Designing an antibody against a bacterial thioredoxin family protein

The target is a thioredoxin family protein from Tissierellia bacterium, possibly a single domain of it. The site is mostly helical, with some adjoining loop. The binder is an antibody Fv. Every structure and effect on binding described here comes from computation, not experiment.

Target sequence: MTYYYGNDCGVCAASRPRVQALADEYQVPMVLKFIEDNLAEAAQLLIFTVPAIVLRRGDKELHRQVRLIDFHQLELVLAKETA

Starting design: VH: EVKLEESGGGLVQPGGSMKLSCAASGFKYRPRHFDWVRQSPEKGLEWVAEILLYNGKIAIHYAESVKGRFTVSRDDSKSSVYLQMNSLRAEDTGIYYCSGSWYSYWGQGTLVTVSA VL: QVVLTQSPGIMSASPGEKVTITCSASSSVGIMYWFQQKPGTSPKLWIYSTSKLVSGVPARFRGSGSGTSYSLTISRMEAEDAATYYCQQSKYLPWTFGGGTKLEIK

Co-folded model of the target and the binder:
């Protein structure tokens, strides 16, 4: 699971521990990416706002959320994909 | 068969103390997030506190109305979360629920009555 | 603190009637949760991500909204839908609930 964040992003700072807790709970690797260091990747994925999460299995995208994170939804997806 | 079970409620005088427990069982993975939520006729549902475990760190947040009086803790060896309530007031009266997995699971609640 | 104002506080509906319950936020929240509670039982998460139904929730329920304005709609009221409904936001600490809407069957 990749977590995209940016400068001066209060929502990113607030959401990050909660996303990390879910990744920890379901034993899913979490990679943190600063959006300004990954602009080509973000553009290719059509990620225009932070925070953003992208859950993948290999090169297949399973789920994404952008701007605001619904932790209940994220847990349901993680539970399904790690079943 | 996920289950959350609150206990420790009862009658207490104003200024008194009480400790609530929430026993968690049946989870496939150990939950990292729990909430305490209380309910009264006057205020309906009111979020009280959360406890969050991430990267081996603990973050705890409280509602302003309980800061400095209530303390949340967890004991993973007992699969339990606790709410220590001190300096209790009449307005703390209500049913106290623990909730897990970002509101997926709720206990049945335990009644706390703060009255002379 | 984000204040959630639910309207109406109490309402009645006949079987088959369309029901709409509203939740107005004092600030933009972007995501709304809804809970159903029947007397003597714990709250149940009913709708998450504003519009997504929890597994087992009947398809007659719908959630919608954005920004500061959100609603829960029942397309055709059933007797089992009589309950109190609460909205909740979790964008800004402290997490806050609406005051509840008691829905009664006529």
């Amino acid at each position: 699971m990749t977590y995209y964040y940016g400068n001066d992003c209060g929502v990113c700072a607030a959401s990050r521990p909660r996303v990390q807790a879910l990744a920890d709970e379901y034993q899913v690797p979490m990679v943190l990416k600063f959006i300004e260091d990954n602009l080509a990747e973000a553009a290719q994925l059509l990620i225009f706002t932070v925070p953003a999460i992208v859950l993948r299995r290999g090169d297949k995208e399973l789920h994404r959320q952008v701007r605001l994170i619904d932790f209940h939804q994220l847990e349901l997806v993680l539970a399904k994909e790690t079943a | 068969e996920v289950k959350l079970e609150e206990s420790g409620g009862g009658l207490v005088q104003p200024g008194g103390s009480m400790k609530l427990s929430c026993a968690a069982s049946g989870f496939k993975y150990r939950p990292r997030h729990f909430d305490w939520v209380r309910q009264s006729p006057e205020k309906g549902l009111e979020w009280v506190a959360e406890i969050l475990l991430y990267n081996g760190k603990i973050a705890i947040h409280y509602a302003e109305s309980v800061k400095g009086r209530f303390t949340v803790s967890r004991d993973d060896s007992k699969s339990s979360v606790y709410l220590q309530m001190n300096s209790l007031r009449a307005e703390d009266t209500g049913i106290y629920y623990c909730s897990g997995s970002w509101y997926s699971y709720w206990g049945q609640g335990t009644l706390v009555t703060v009255s002379a | 603190q984000v204040v959630l104002t639910q309207s109406p506080g109490i309402m009645s509906a006949s079987p088959g009637e369309k029901v709409t319950i509203t939740c107005s936020a004092s600030s933009s929240v972007g995501i709304m949760y809804w809970f159903q509670q029947k007397p003597g039982t714990s709250p149940k998460l009913w709708i998450y991500s504003t519009s997504k139904l929890v597994s087992g929730v009947p398809a007659r329920f719908r959630g919608s909204g954005s920004g500061t304005s959100y609603s829960l709609t029942i397309s055709r009221m059933e007797a089992e839908d009589a309950a109190t409904y609460y909205c909740q936001q979790s964008k800004y600490l402290p997490w806050t609930f609406g005051g509840g809407t008691k829905l009664e069957i006529k």

Antibody residues carry H: for the heavy chain or L: for the light chain and are numbered sequentially along each; target residues have no prefix. The site covers parts of P17 to Q27 and L68 to L76, plus T82 and A83. Each variant is built on, and compared with, the best design so far, called the reference.

Good or bad for binding: H:R30F with H:L53K?

Result: Good, by prediction. Position H:30 in CDR-H1 only grazes E25, and H:53 in CDR-H2 only grazes A21, both before and after. These contacts do not explain the gain. Both substitutions enter the reference.

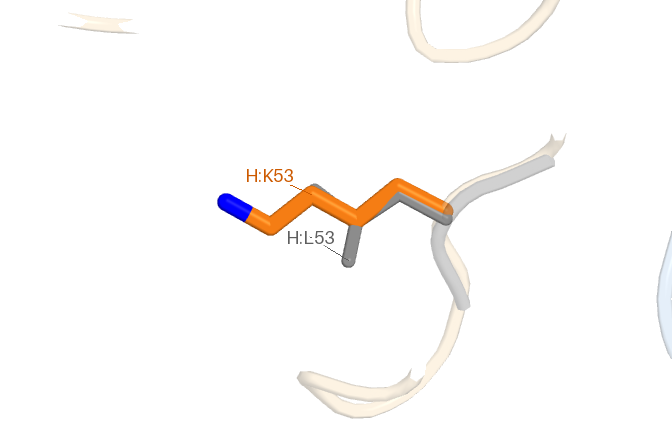
H:L53K, with no target residue near enough to draw; close-ups show old side chains in gray, new ones in orange and target residues in blue. Here and below, any dashes link polar atoms that lie close in one sampled model; the text counts only contacts that most of the models share.

What is the binding outcome of H:N55D, L:S90I and L:K91M?

Result: A predicted improvement. In CDR-H2, H:D55 keeps the backbone hydrogen bond to D24 but stops packing on Q20. In CDR-L3, L:I90 brushes F71 where serine made no steady contact, and L:M91 trades lysine's packing on L68 for glancing contact with L68 and I69. Nonpolar side chains may suit this hydrophobic patch, though no substitution can take sole credit. All three join the reference.

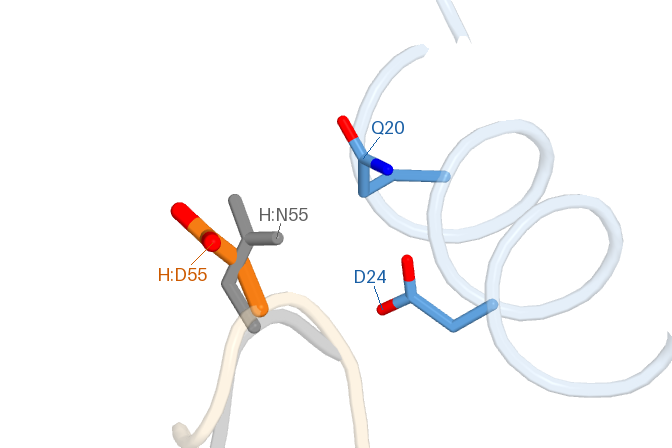
H:N55D with target Q20 and D24.

How would you characterise the impact of H:Y54F and L:S49T on the bound state?

Result: The modelled bound state is destabilised. In CDR-H2, H:F54 packs on P17, Q20 and A21 just as tyrosine does. In CDR-L2, L:T49 keeps serine's hydrogen bonds to D70 but loses the one to Q73, a plausible cause. The reference stands.

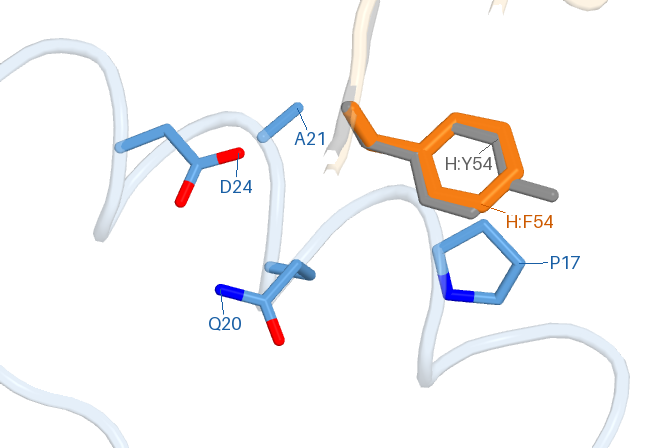
H:Y54F with target P17, Q20, A21 and D24.

If H:R32H, L:I31G and L:M91K were adopted, would they be worth keeping?

Result: No, predicted binding declines sharply, and no reliable pose emerges. In the reference, H:R32 of CDR-H1 packs on A21, D24 and E25 and forms a salt bridge with D24, while L:I31 of CDR-L1 packs on L68 and D70. Histidine is shorter and mostly neutral, and glycine has no side chain, so both may give up useful contacts. L:M91K merely restores the starting residue.

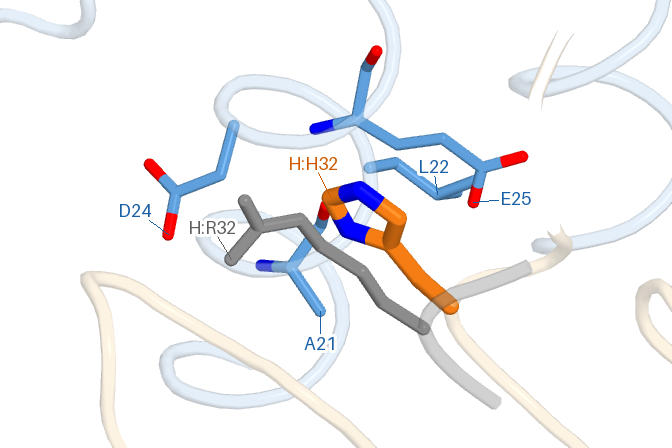
H:R32H overlaid on the reference pose, with target A21, L22, D24 and E25.

Give a verdict on H:Y54R with L:S49A: tighter, looser, or the same binding?

Result: Much looser in the prediction, with no trustworthy pose. Arginine replaces the ring lying on P17, Q20 and A21 with a flexible, charged chain, and alanine lacks serine's hydroxyl for bonding to D70 and Q73. Either could be responsible, and neither is kept.

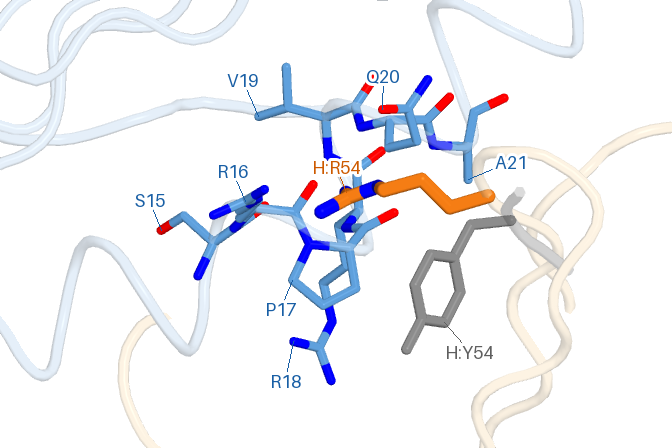
H:Y54R overlaid on the reference pose, with target residues S15 to A21.

Good or bad for binding: H:Y54S with L:Y33R?

Result: Very bad, as modelled. H:S54 hydrogen-bonds to the P17 backbone but leaves Q20. In CDR-L1, L:Y33 packs on and hydrogen-bonds to both D70 and H72, whereas arginine scarcely reaches H72. H:W102 in CDR-H3 also loses hold of H72, and the H:R32 salt bridge disappears. Polar replacements seem unable to stand in for this pair of rings, and the reference stays.

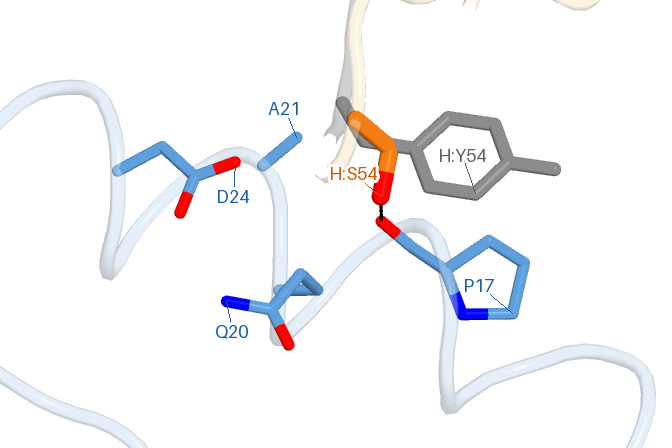
H:Y54S with target P17, Q20, A21 and D24.

What is the binding outcome of H:K28Y, H:P31K and L:I31K?

Result: A large predicted reduction. In CDR-H1, H:Y28 loses lysine's hydrogen bond to the T82 backbone, while H:K31 forms salt bridges with E25 and E75, where proline only skimmed E25. L:K31 keeps D70 but gives up L68. Elsewhere, H:R32 loses its salt bridge and H:W102 leaves L22. The new charge pairs apparently cannot repay these losses, so nothing carries forward.

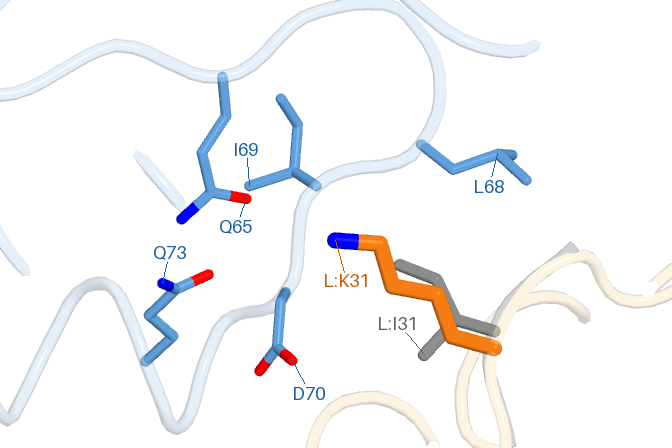
L:I31K with target Q65, L68, I69, D70 and Q73.

How would you characterise the impact of H:K53W and H:D55E on the bound state?

Result: The computed bound state is essentially unaltered. H:W53, like lysine, hardly meets A21. The longer H:E55 adds a salt bridge with R16 and packing on Q20, keeping the backbone bond to D24. The extra contacts bring no clear gain, and the reference is retained.

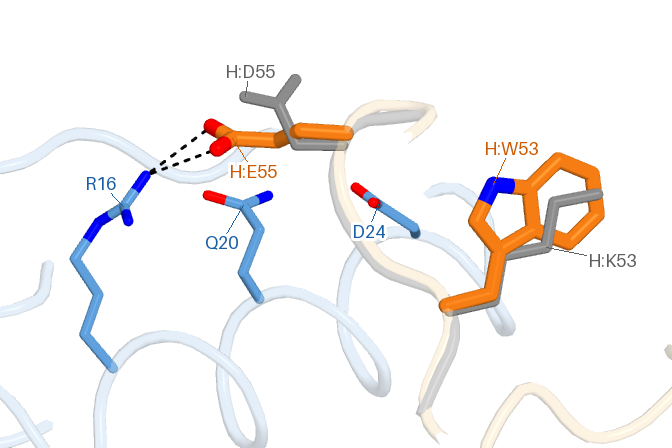
H:D55E and H:K53W with target R16, Q20 and D24.

If H:L52I, H:Y54F and L:I31D were adopted, would they be worth keeping?

Result: No, predicted binding falls steeply and the pose becomes uncertain. The CDR-H2 changes are conservative, although they affect packing on the helix from P17 to A21. L:I31D puts an acid where isoleucine rests against L68 and the acidic D70, so repulsion is a reasonable suspicion.

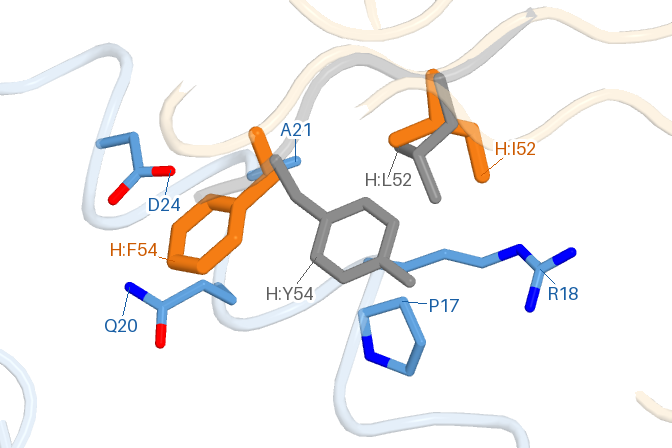
H:Y54F and H:L52I overlaid on the reference pose, with target P17, R18, Q20, A21 and D24.

Give a verdict on H:L52I with H:D55Y: tighter, looser, or the same?

Result: About the same, by prediction, so the reference holds. H:I52 keeps leucine's packing on P17 and R18 but loses A21. H:Y55 adds packing on Q20 and preserves the backbone bond to D24. Isoleucine is tolerated here, which adds to the suspicion of L:I31D in the previous variant.

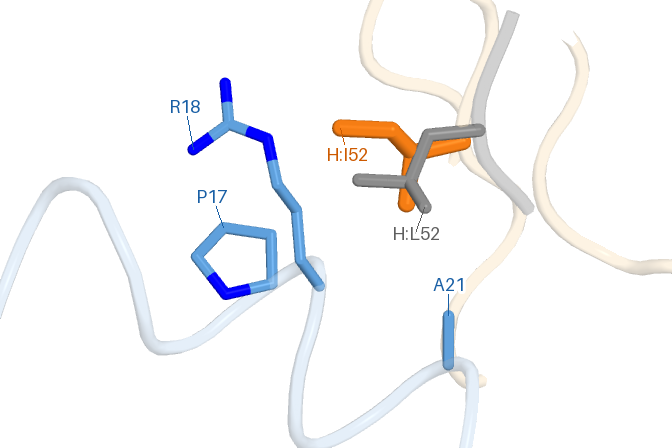
H:L52I with target P17, R18 and A21.

Good or bad for binding: H:R32H with H:W102Y?

Result: Bad, according to the model. H:H32 keeps arginine's packing and gains a hydrogen bond to the A21 backbone, but has no salt bridge with D24. H:Y102 still meets L22, F71 and H72 but lacks tryptophan's contact with R18. The shorter reach of both probably matters, and both are dropped.

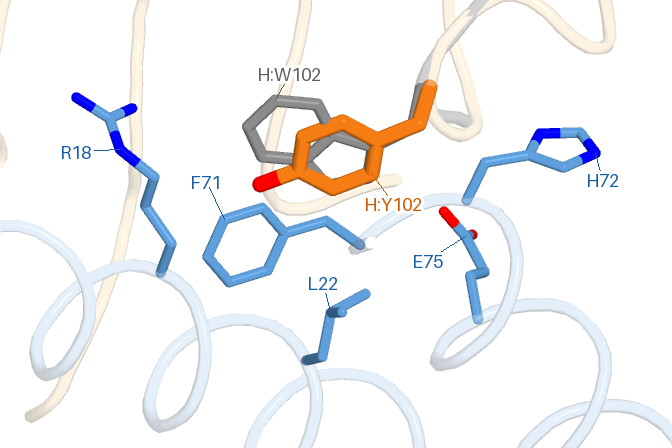
H:W102Y with target R18, L22, F71, H72 and E75.

What is the binding outcome of H:P31V and H:Y54N?

Result: A large computed reduction. H:V31 skims E25 as proline does. H:N54 swaps packing on P17 for a hydrogen bond to its backbone. Meanwhile, H:R32 loses its salt bridge to D24 and backbone bond to E25, and H:D55 its bond to D24. Losing the ring, or proline's rigidity, may unsettle these loops. The reference remains.

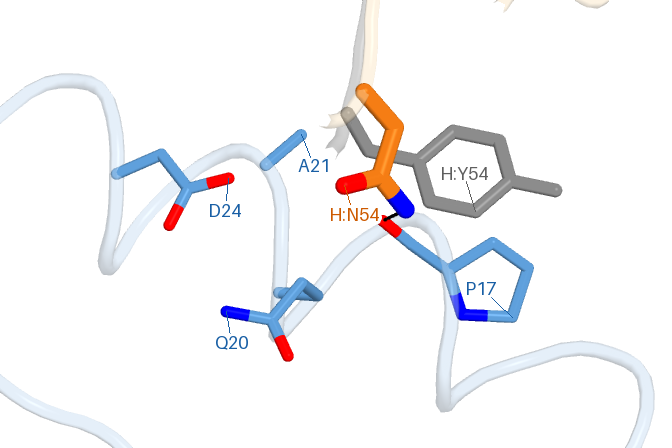
H:Y54N with target P17, Q20, A21 and D24.

How would you characterise the impact of H:Y29N and L:Y48N on the bound state?

Result: The modelled bound state is strongly destabilised. In CDR-H1, H:N29 keeps E25 but loses Y26 and Q27. In the framework, L:N48 hydrogen-bonds to H72 but gives up Q73 and L76. H:W102 and L:Y33 each lose a hydrogen bond to H72, and L:S49 one to D70. Asparagine seems too small to replace these broad rings, and the variant is discarded.

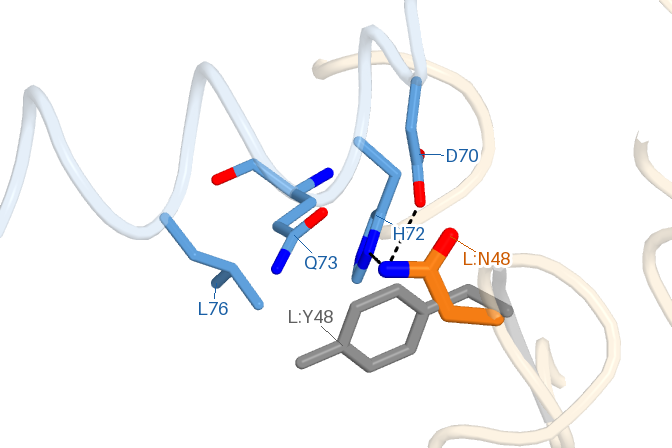
L:Y48N with target D70, H72, Q73 and L76.

If H:L52P, L:V29I and L:S49R were adopted, would they be worth keeping?

Result: No, predicted binding is far weaker, without a dependable pose. Proline may distort CDR-H2 where leucine packs on P17, R18 and A21, and arginine may be too bulky for serine's place beside D70 and Q73. L:V29 in CDR-L1 only brushes L68, making its mild change a less likely cause.

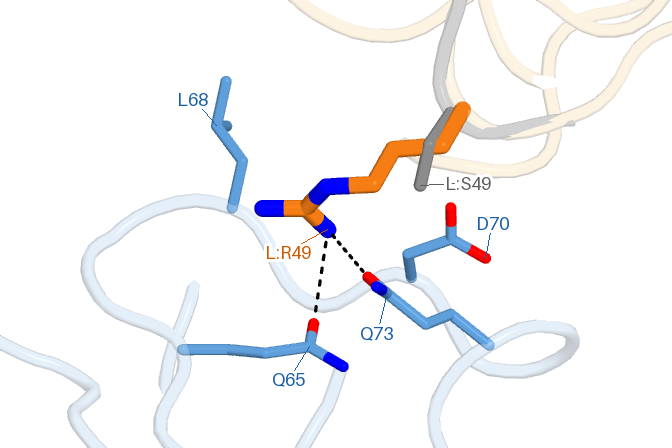
L:S49R overlaid on the reference pose, with target Q65, L68, D70 and Q73.

Give a verdict on H:K28V with H:W102L: tighter, looser, or the same?

Result: Predicted to be much looser, with no settled pose. Valine's side chain cannot hydrogen-bond to the T82 backbone, and leucine probably cannot span R18, L22, F71 and H72 as tryptophan does. The reference is unchanged.

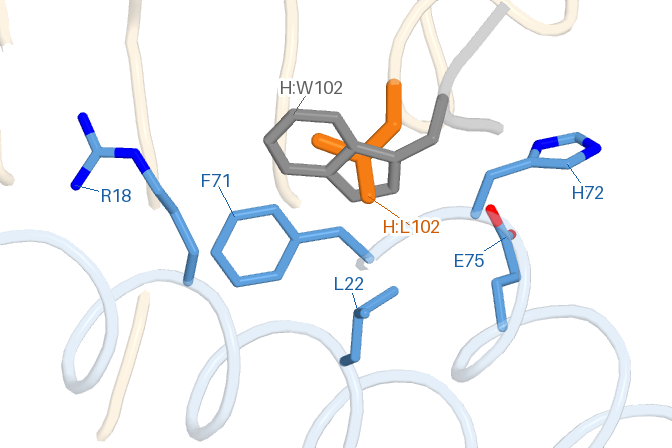
H:W102L overlaid on the reference pose, with target R18, L22, F71, H72 and E75.

Good or bad for binding: H:D55L with L:Y48G?

Result: Bad, in the prediction, and neither is kept. H:L55 retains the backbone bond to D24 and adds packing on Q20. L:G48 loses tyrosine's packing on H72, Q73 and L76. H:W102 and L:Y33 again lose hydrogen bonds to H72, and H:R32 its salt bridge. Since H:55 accepts varied side chains, the missing tyrosine is the likelier cause.

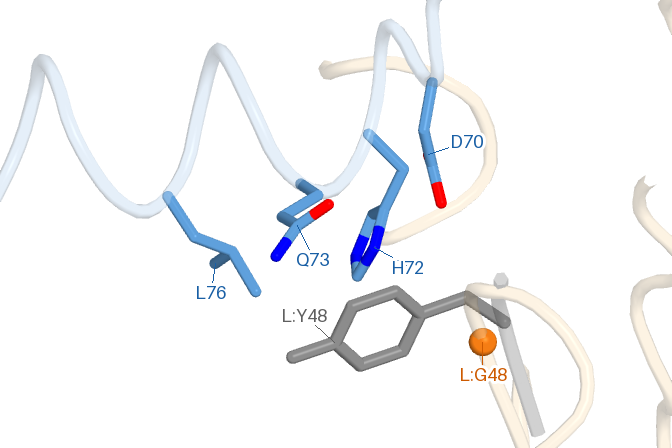
L:Y48G with target D70, H72, Q73 and L76.

The best design overall is the second variant, carrying H:R30F, H:L53K, H:N55D, L:S90I and L:K91M. It is predicted to bind far better than the start, with a confidently modelled interface.

Final design: VH: EVKLEESGGGLVQPGGSMKLSCAASGFKYFPRHFDWVRQSPEKGLEWVAEILKYDGKIAIHYAESVKGRFTVSRDDSKSSVYLQMNSLRAEDTGIYYCSGSWYSYWGQGTLVTVSA VL: QVVLTQSPGIMSASPGEKVTITCSASSSVGIMYWFQQKPGTSPKLWIYSTSKLVSGVPARFRGSGSGTSYSLTISRMEAEDAATYYCQQIMYLPWTFGGGTKLEIK

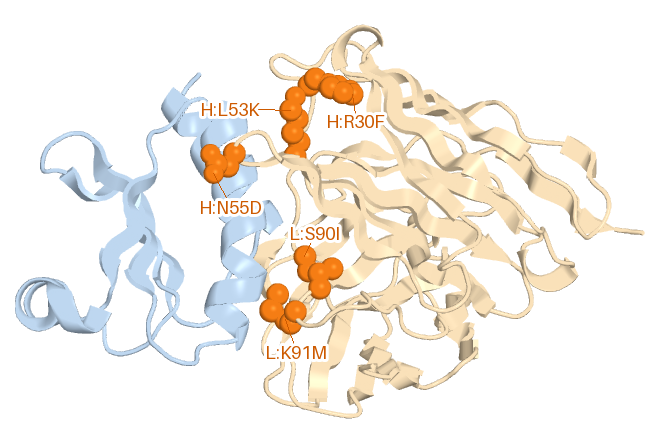
The whole final complex, with the target in pale blue, the binder in pale orange and side chains that differ from the start as orange spheres.

What does this target want? No substitution is tested alone, so the advice is inferred. The predictions favor tryptophan at H:102, bridging R18 and L22 to F71 and H72, with tyrosines at L:33 and L:48 around H72. Along the P17 to E25 helix, they favor leucine or isoleucine at H:52, tyrosine at H:54 and H:29, and arginine at H:32 to pair with D24. H:K28 bonds to T82, and H:E50 pairs with R18, though the latter is never varied. Near D70, a small hydroxyl suits L:49 and a hydrophobic side chain suits L:31.

Positions H:53 and H:55 appear permissive, and nonpolar residues at L:90 and L:91 may help. The predictions disfavor shrinking the aromatic residues, placing a charge at L:31, and trading established packing for new hydrogen bonds or salt bridges.